# Side-chain preferences of a minibinder against an Escherichia coli beta family protein

## The starting interface

The starting design was a 78-residue minibinder that laid four β-strands against helices and loops of its target, a beta family protein from Escherichia coli, or possibly one domain of it. No experiment contributed to what follows, and all structures and binding effects were computed.

Target sequence: MKKFNYFPIMKTRDAELKAMSKLSSGVFDHIRPIYELTKSRKAKIAPDGDIHRRMLTIKDIQGERPFILDLTSNEKYINDQIRQLVDEKDGYYEWRYFINLYNHLNIIPMIH

Starting binder: NSEDYKLDKEKFEEEGMDFEATDNPNIVLIDGITSVVEVAEDEDNIVFVIQPEGSDSAILAIINFEGDEPTYSILRIQ

Here is the predicted structure of the unmutated complex.
């Protein structure tokens, strides 16, 4: 049977990430997820949330599997980190720096 | 509304799937195939992860509460 590449769009909210973590490995053979990065829940060490916490969870789910990374436009889930990443200055310098920081992951970055 | 949010047969039928609940809340039938249901929740979403036995497929039923009314999405991965 031909492998089908399906591109589910998932925000990096707790429920959606947990749901992805429950999928069997065989299911991942059929998908290329698009993760819309959101801030994490607020915590003492991250009072406005932290997108790096979401990246760690994505790493645990995806392992070596490629995925597409985008940024949420929903104001409820945006913090200053995300606002910095969508800044167009210097050809999206901050976005490119962020992607390079995670160059050990198979990220396919969404073009802004 | 105070009603519990549940998997809805009509939503599955709109996507071309026959849905039947069972006496076990963790088990449903999708096109007659026994399927395990797991639930993931946060303050804005309920996600039902449905994985039919013996296949590499999955169904995600997502109920989102961000707006004024809940929205229901069904993603079929096959």
């Amino acid at each position: 049977m031909k492998k089908f590449n399906y591109f589910p769009i998932m925000k990096t909210r707790d429920a959606e990430l947990k749901a992805m973590s429950k999928l069997s490995s065989g299911v991942f053979d059929h998908i290329r997820p698009i993760y819309e990065l959101t801030k994490s829940r607020k915590a003492k060490i991250a009072p406005d949330g932290d997108i790096h916490r979401r990246m760690l969870t994505i790493k645990d789910i995806q392992g070596e599997r490629p995925f597409i990374l985008d940024l949420t436009s929903n104001e409820k889930y945006i913090n200053d980190q995300i606002r910095q990443l969508v800044d167009e200055k210097d050809g999206y310098y901050e976005w490119r720096y962020f992607i390079n920081l995670y160059n050990h992951l198979n990220i396919i970055p969404m073009i802004h | 509304n105070s009603e519990d949010y549940k998997l809805d047969k009509e939503k599955f039928e709109e996507e071309g799937m026959d849905f039947e609940a069972t006496d076990n809340p963790n088990i449903v039938l999708i096109d007659g195939i026994t399927s395990v249901v797991e639930v993931a929740e946060d303050e804005d979403n309920i996600v039902f992860v449905i994985q039919p036995e013996g296949s590499d497929s999955a169904i995600l039923a997502i109920i989102n509460f961000e707006g004024d009314e809940p929205t229901y999405s069904i993603l079929r991965i096959q």

Binder residues A40, V47 and V49 covered the target helix bearing A15, K18, A19 and K22, while A58, L75 and I77 met a patch formed by the target's Y6, V27 and I31. Polar contacts lay around these, among them those of binder D44 and E66 with the target loop carrying K76 and Y77. Each mutant was built from the current lead, initially this design, and compared with it.

## The polar rim

According to the model, D56A left the strength of the interface about the same. The binder's loop aspartate had rested against target G26, and alanine did likewise, suggesting that this contact did not need a carboxylate. The change was not kept.

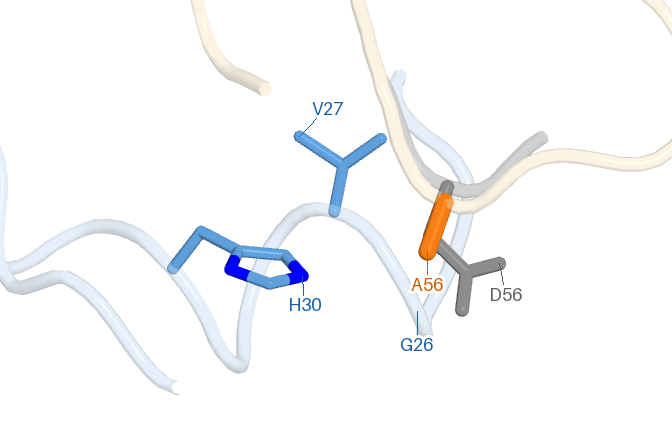
D56A beside target G26, V27 and H30, with the old side chain gray, the new one orange and target residues blue, as in all the close-ups. The close-ups each come from a single predicted structure, whose polar contacts are dashed; the text follows the consensus of the predictions, so the two can differ.

For D44E, predicted affinity was level with the current lead. The longer acid preserved this loop's salt bridge to target K76 and hydrogen bond to Y77, and also leaned against K76, while binder N45 gained a hydrogen bond to target R13. Either acid apparently suited the basic surroundings, and aspartate stayed.

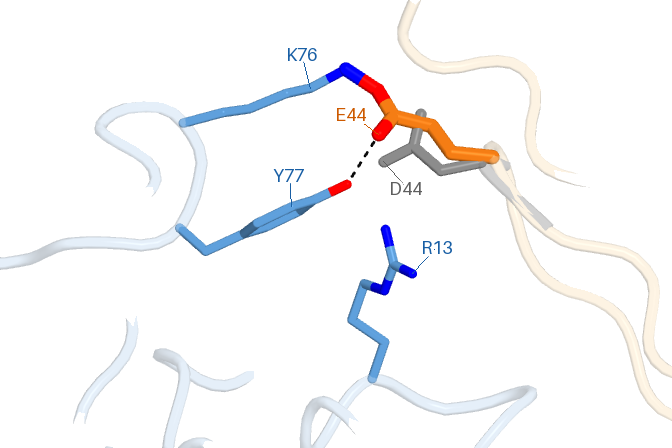
D44E with target R13, K76 and Y77.

The double mutant E38F/E66R was predicted to lose a great deal of affinity, and could not be placed reliably on the target. Binder E38, on strand 3, had paired with target K22; E66, in a loop, had paired with target R13 and hydrogen-bonded to N74 and Y77. Removing both acids and bringing an arginine toward a basic region plausibly spoiled the charge match, though neither change could be blamed alone.

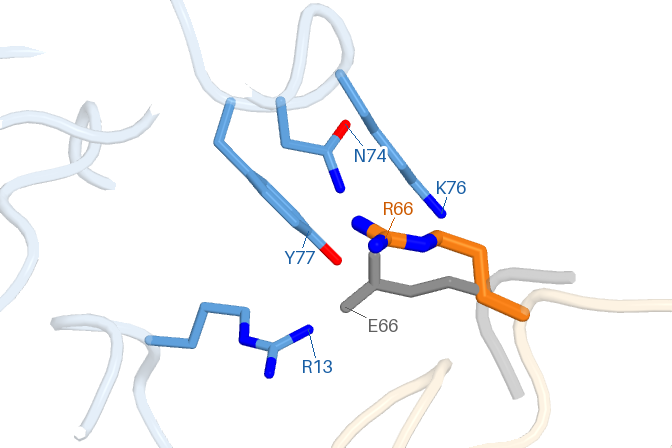
E66R, laid onto the earlier design's pose, with target R13, N74, K76 and Y77.

It appeared from the calculations that Q51S left affinity lower. The glutamine on strand 4 had hydrogen-bonded to the target backbone at K22 and S24, whereas serine made no lasting contact. Serine can also donate a hydrogen bond, but was probably too short to span the gap.

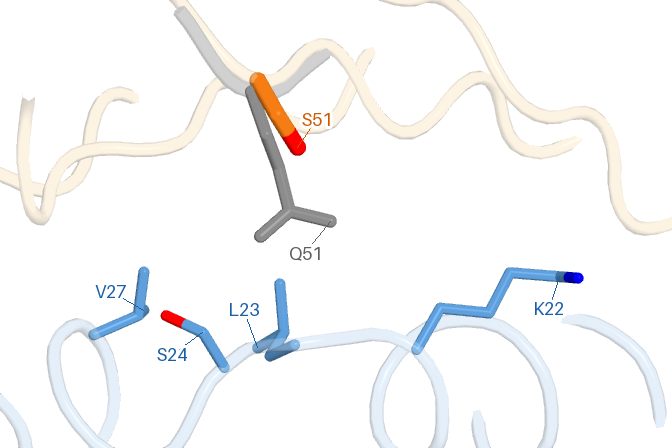
Q51S with target K22, L23, S24 and V27.

In the model, D42E with Q78T weakened the interface severely, leaving no dependable binding mode. Binder D42, on strand 3, had hydrogen-bonded to the backbone of target D14 and A15, while the terminal Q78 only grazed target H30. Aspartate is well suited to accepting backbone hydrogen bonds at the start of a helix, so an extra methylene may have upset the geometry, although Q78T could also have contributed.

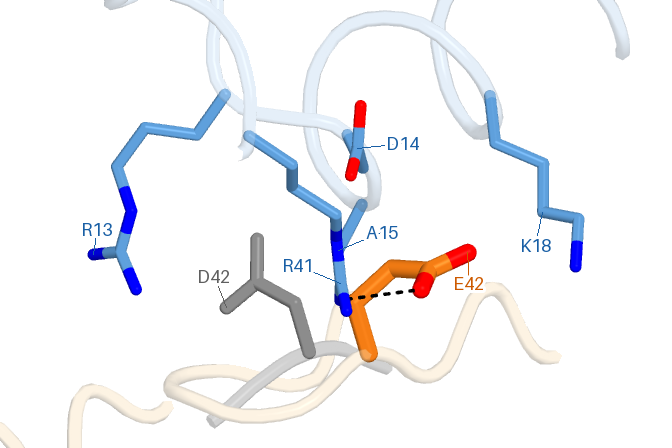
D42E with target R13, D14, A15, K18 and R41.

D56T registered as essentially unchanged in predicted affinity. Threonine maintained the contact with target G26 and added a backbone-mediated hydrogen bond to H30, without evident benefit. The starting design remained the current lead.

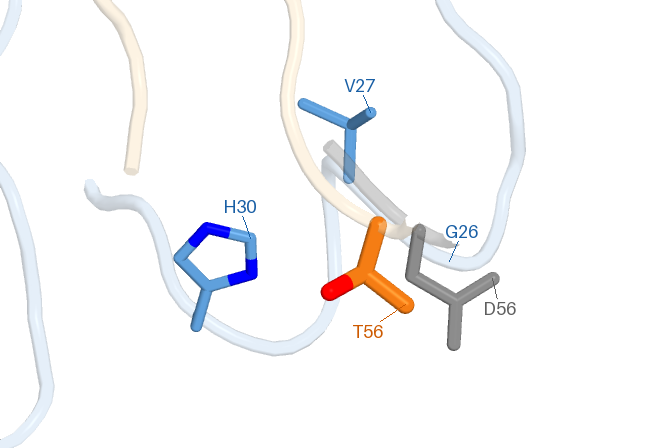
D56T with target G26, V27 and H30.

The D42K/S57F mutant was expected to bind far more weakly, and its placement was uncertain. Lysine could not accept the backbone hydrogen bonds that D42 had, and would bring positive charge near target R13. The binder's loop residue S57 had only brushed target V27, but a phenylalanine there might have caused trouble of its own.

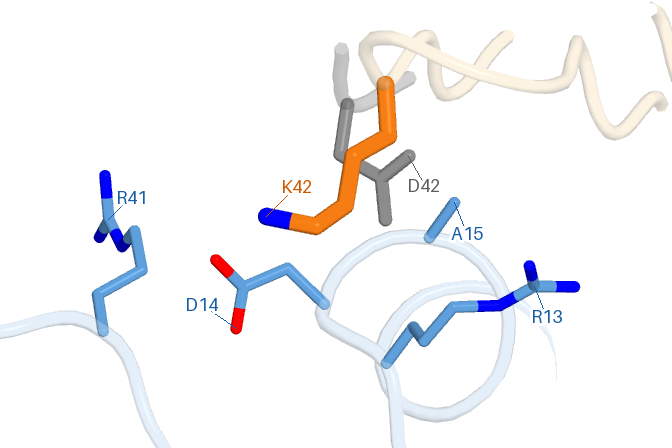
D42K with target R13, D14, A15 and R41.

N45E together with D56Q seemed to leave computed affinity higher, and this mutant became the current lead. Binder Q56 still rested on target G26. On strand 4, E45 exchanged the asparagine's hydrogen bond to target E16 for a close approach between like charges, ordinarily a cost.

Elsewhere, binder D42 and D44 gained salt bridges to target R13 and R41, respectively, while the E38 bridge to target K22, the A40 contact with target A15 and the D42 bond to target D14 disappeared. A rearrangement toward the arginines may have helped, but the two changes were not separated.

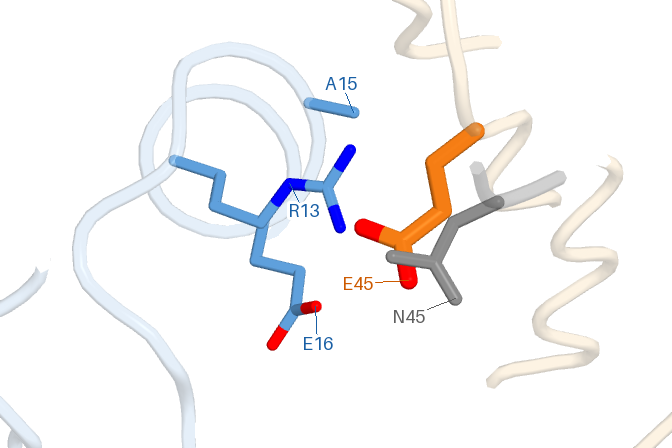
N45E with target R13, A15 and E16.

## The face of the sheet

The model indicated that L60A greatly weakened the interface, and no credible complex emerged. This strand 5 leucine had lain against target M10. Since it was the only change, the result pointed to a need for nonpolar bulk here, either to cover the methionine or to support the binder's own sheet.

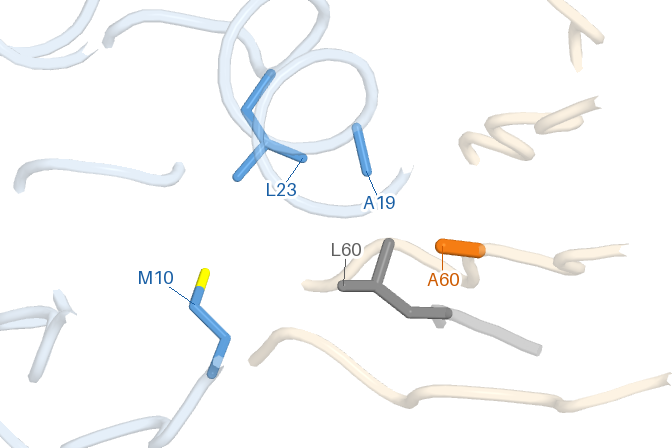
L60A with target M10, A19 and L23.

R76H came out lower in predicted affinity. Both side chains, on strand 6, made only glancing contact with target Y6, so the local contacts did not explain the loss. Farther away, binder D44 moved from target R41 back to K76 and Y77, binder E66 lost a salt bridge to target K76, and binder A40 regained target A15. The effect may have been indirect, and arginine was retained.

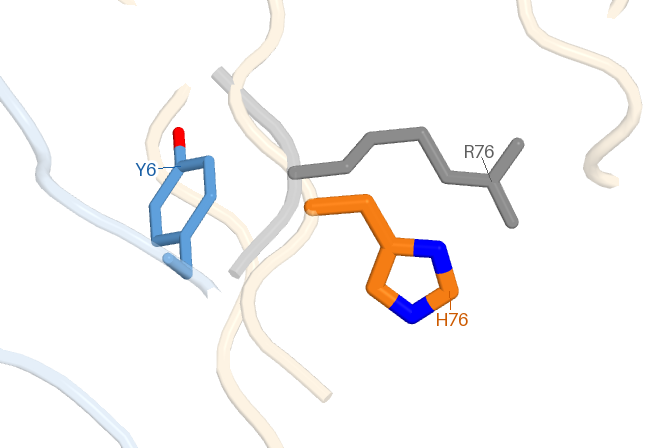
R76H with target Y6.

The R76W/I77L mutant was predicted to give up much of the current lead's affinity, with no well-defined position on the target. Binder I77 had sat against target Y6, which R76 scarcely reached. Leucine lacks the β-branching that favors a strand, and tryptophan replaced a flexible charged group with a large ring, so either could have disturbed strand 6.

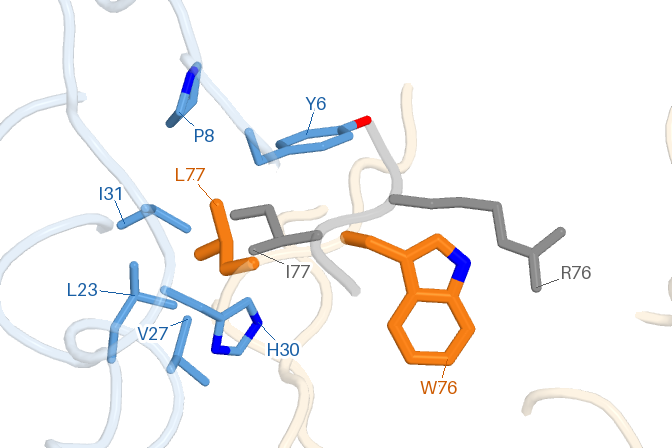
R76W and I77L, laid onto the earlier design's pose, with target Y6, P8, L23, V27, H30 and I31.

By the calculations, I62F left affinity higher, and it was carried forward. The strand 5 isoleucine had made no persistent contact, whereas phenylalanine reached target M10 and E16. Aromatic rings pair well with methionine, and this one probably filled unused space. Binder D42 also recovered its bond to the target's D14 backbone and D44 switched from target R41 to K76 and Y77, while V47 lost touch with target E16.

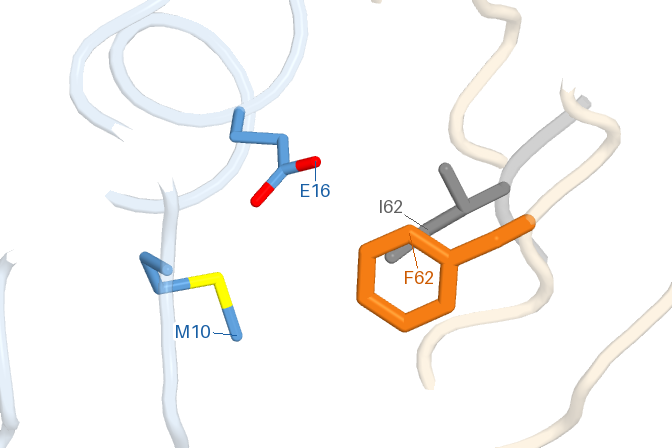
I62F with target M10 and E16.

Modelling F62E with I77Y gave a far weaker interface and no trustworthy arrangement of the two proteins. Glutamate replaced the ring with a charge next to the target's nonpolar M10 and acidic E16. Binder I77 had only skimmed target L23, V27 and I31 in the current lead, but tyrosine may still have been too large there. The shares of the two changes remained unknown.

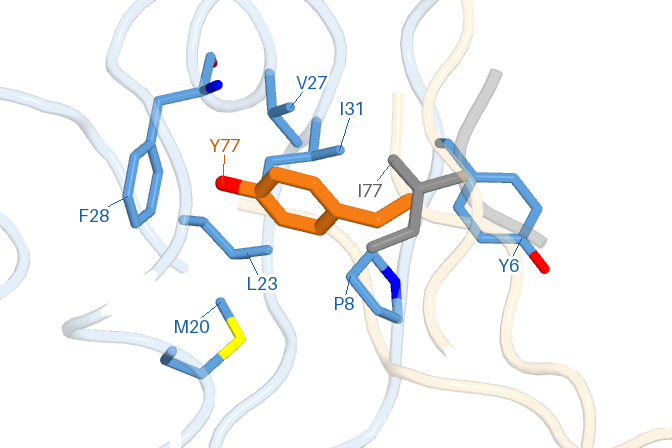
I77Y, laid onto the earlier design's pose, with target Y6, P8, M20, L23, V27, F28 and I31.

## Strand 3 and the rim

A40Q showed a large fall in predicted affinity. Glutamine kept the alanine's contacts with target A15, K18 and A19 and added K22, while binder V47 regained target E16, so the contacts alone did not account for the drop. A long polar side chain may have been crowded, or poorly hydrated, where a methyl group had fitted closely against the helix.

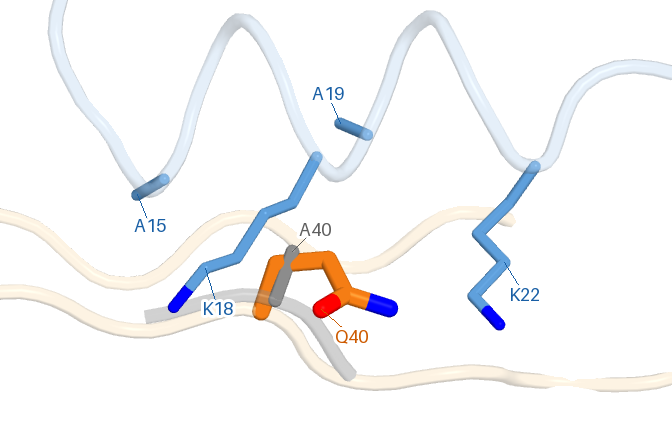
A40Q with target A15, K18, A19 and K22.

The S55G/Q56D mutant was expected to gain affinity, and it became the current lead. Neither serine nor glycine at binder position 55 held a contact with the target. The restored D56 stayed against target G26 but lacked a hydrogen bond that Q56 had by then formed with H30. Elsewhere, binder E45 gained a salt bridge to target K11, and V47 met target E16. Glycine may have let the loop settle more easily, though its effect was not isolated.

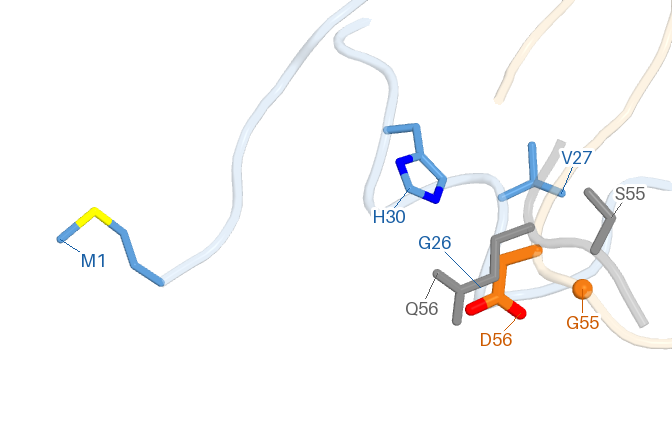
S55G and Q56D with target M1, G26, V27 and H30.

It seemed that E41D with D42N left computed affinity much lower, and the complex could not be modelled with any certainty. Binder E41 had been only marginally in contact with target A15 and K18, while D42 again held the backbone of target D14 and A15. Asparagine has a similar shape but no charge, and would probably cap the helix less well; aspartate at position 41 might also have unsettled the strand. Neither change was kept.

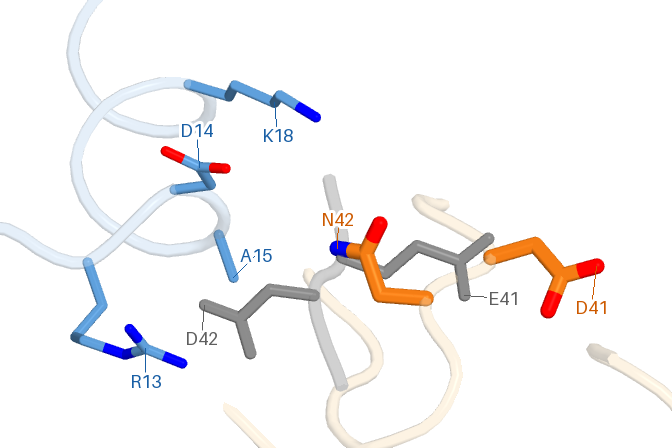
E41D and D42N, laid onto the earlier design's pose, with target R13, D14, A15 and K18.

## The assembled interface

The best design carried N45E, S55G and I62F, with position 56 back at its original aspartate. It was predicted to bind far better than the starting design, and its interface was modelled with confidence.

Final binder: NSEDYKLDKEKFEEEGMDFEATDNPNIVLIDGITSVVEVAEDEDEIVFVIQPEGGDSAILAFINFEGDEPTYSILRIQ

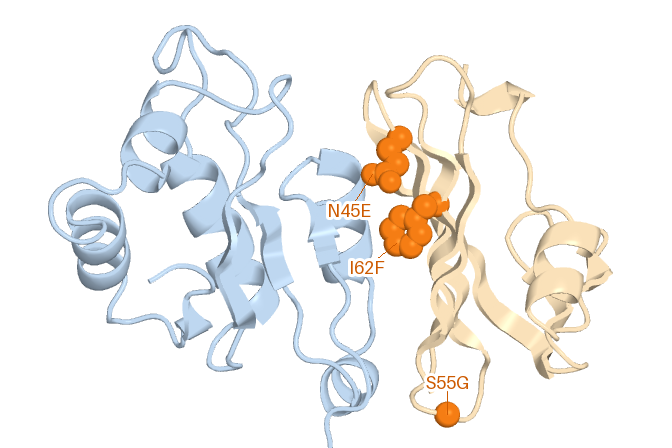
The final complex, with the target pale blue, the binder pale orange and side chains that differ from the start shown as orange spheres.

The predictions favored a closely fitting nonpolar center. On the binder, this meant a small A40 against the target's A15–A19 helix, flanked by V47 and V49, with the bulk of L60 and the ring of F62 near target M10. Binder I77 covered target Y6, V27 and I31, and was replaced only in double mutants, both of which fared poorly.

At the rim, they favored a side chain long enough to reach the target backbone at K22 and S24, as Q51 did, and acids facing the target's basic residues: E38 at K22, E43 and D44 at R13, D44 also at K76, and E45 and E66 at K11. Binder D42 appeared worth preserving at the start of the target helix, since every mutant replacing it fell sharply, though always alongside a second change. Position 44 accepted either acid, and position 56 was permissive.

The predictions argued against a long polar residue at binder position 40, shortening Q51 or L60, and replacing R76 with histidine. Less certainly, they disfavored positive charge at positions 42 and 66 and an acid at position 62.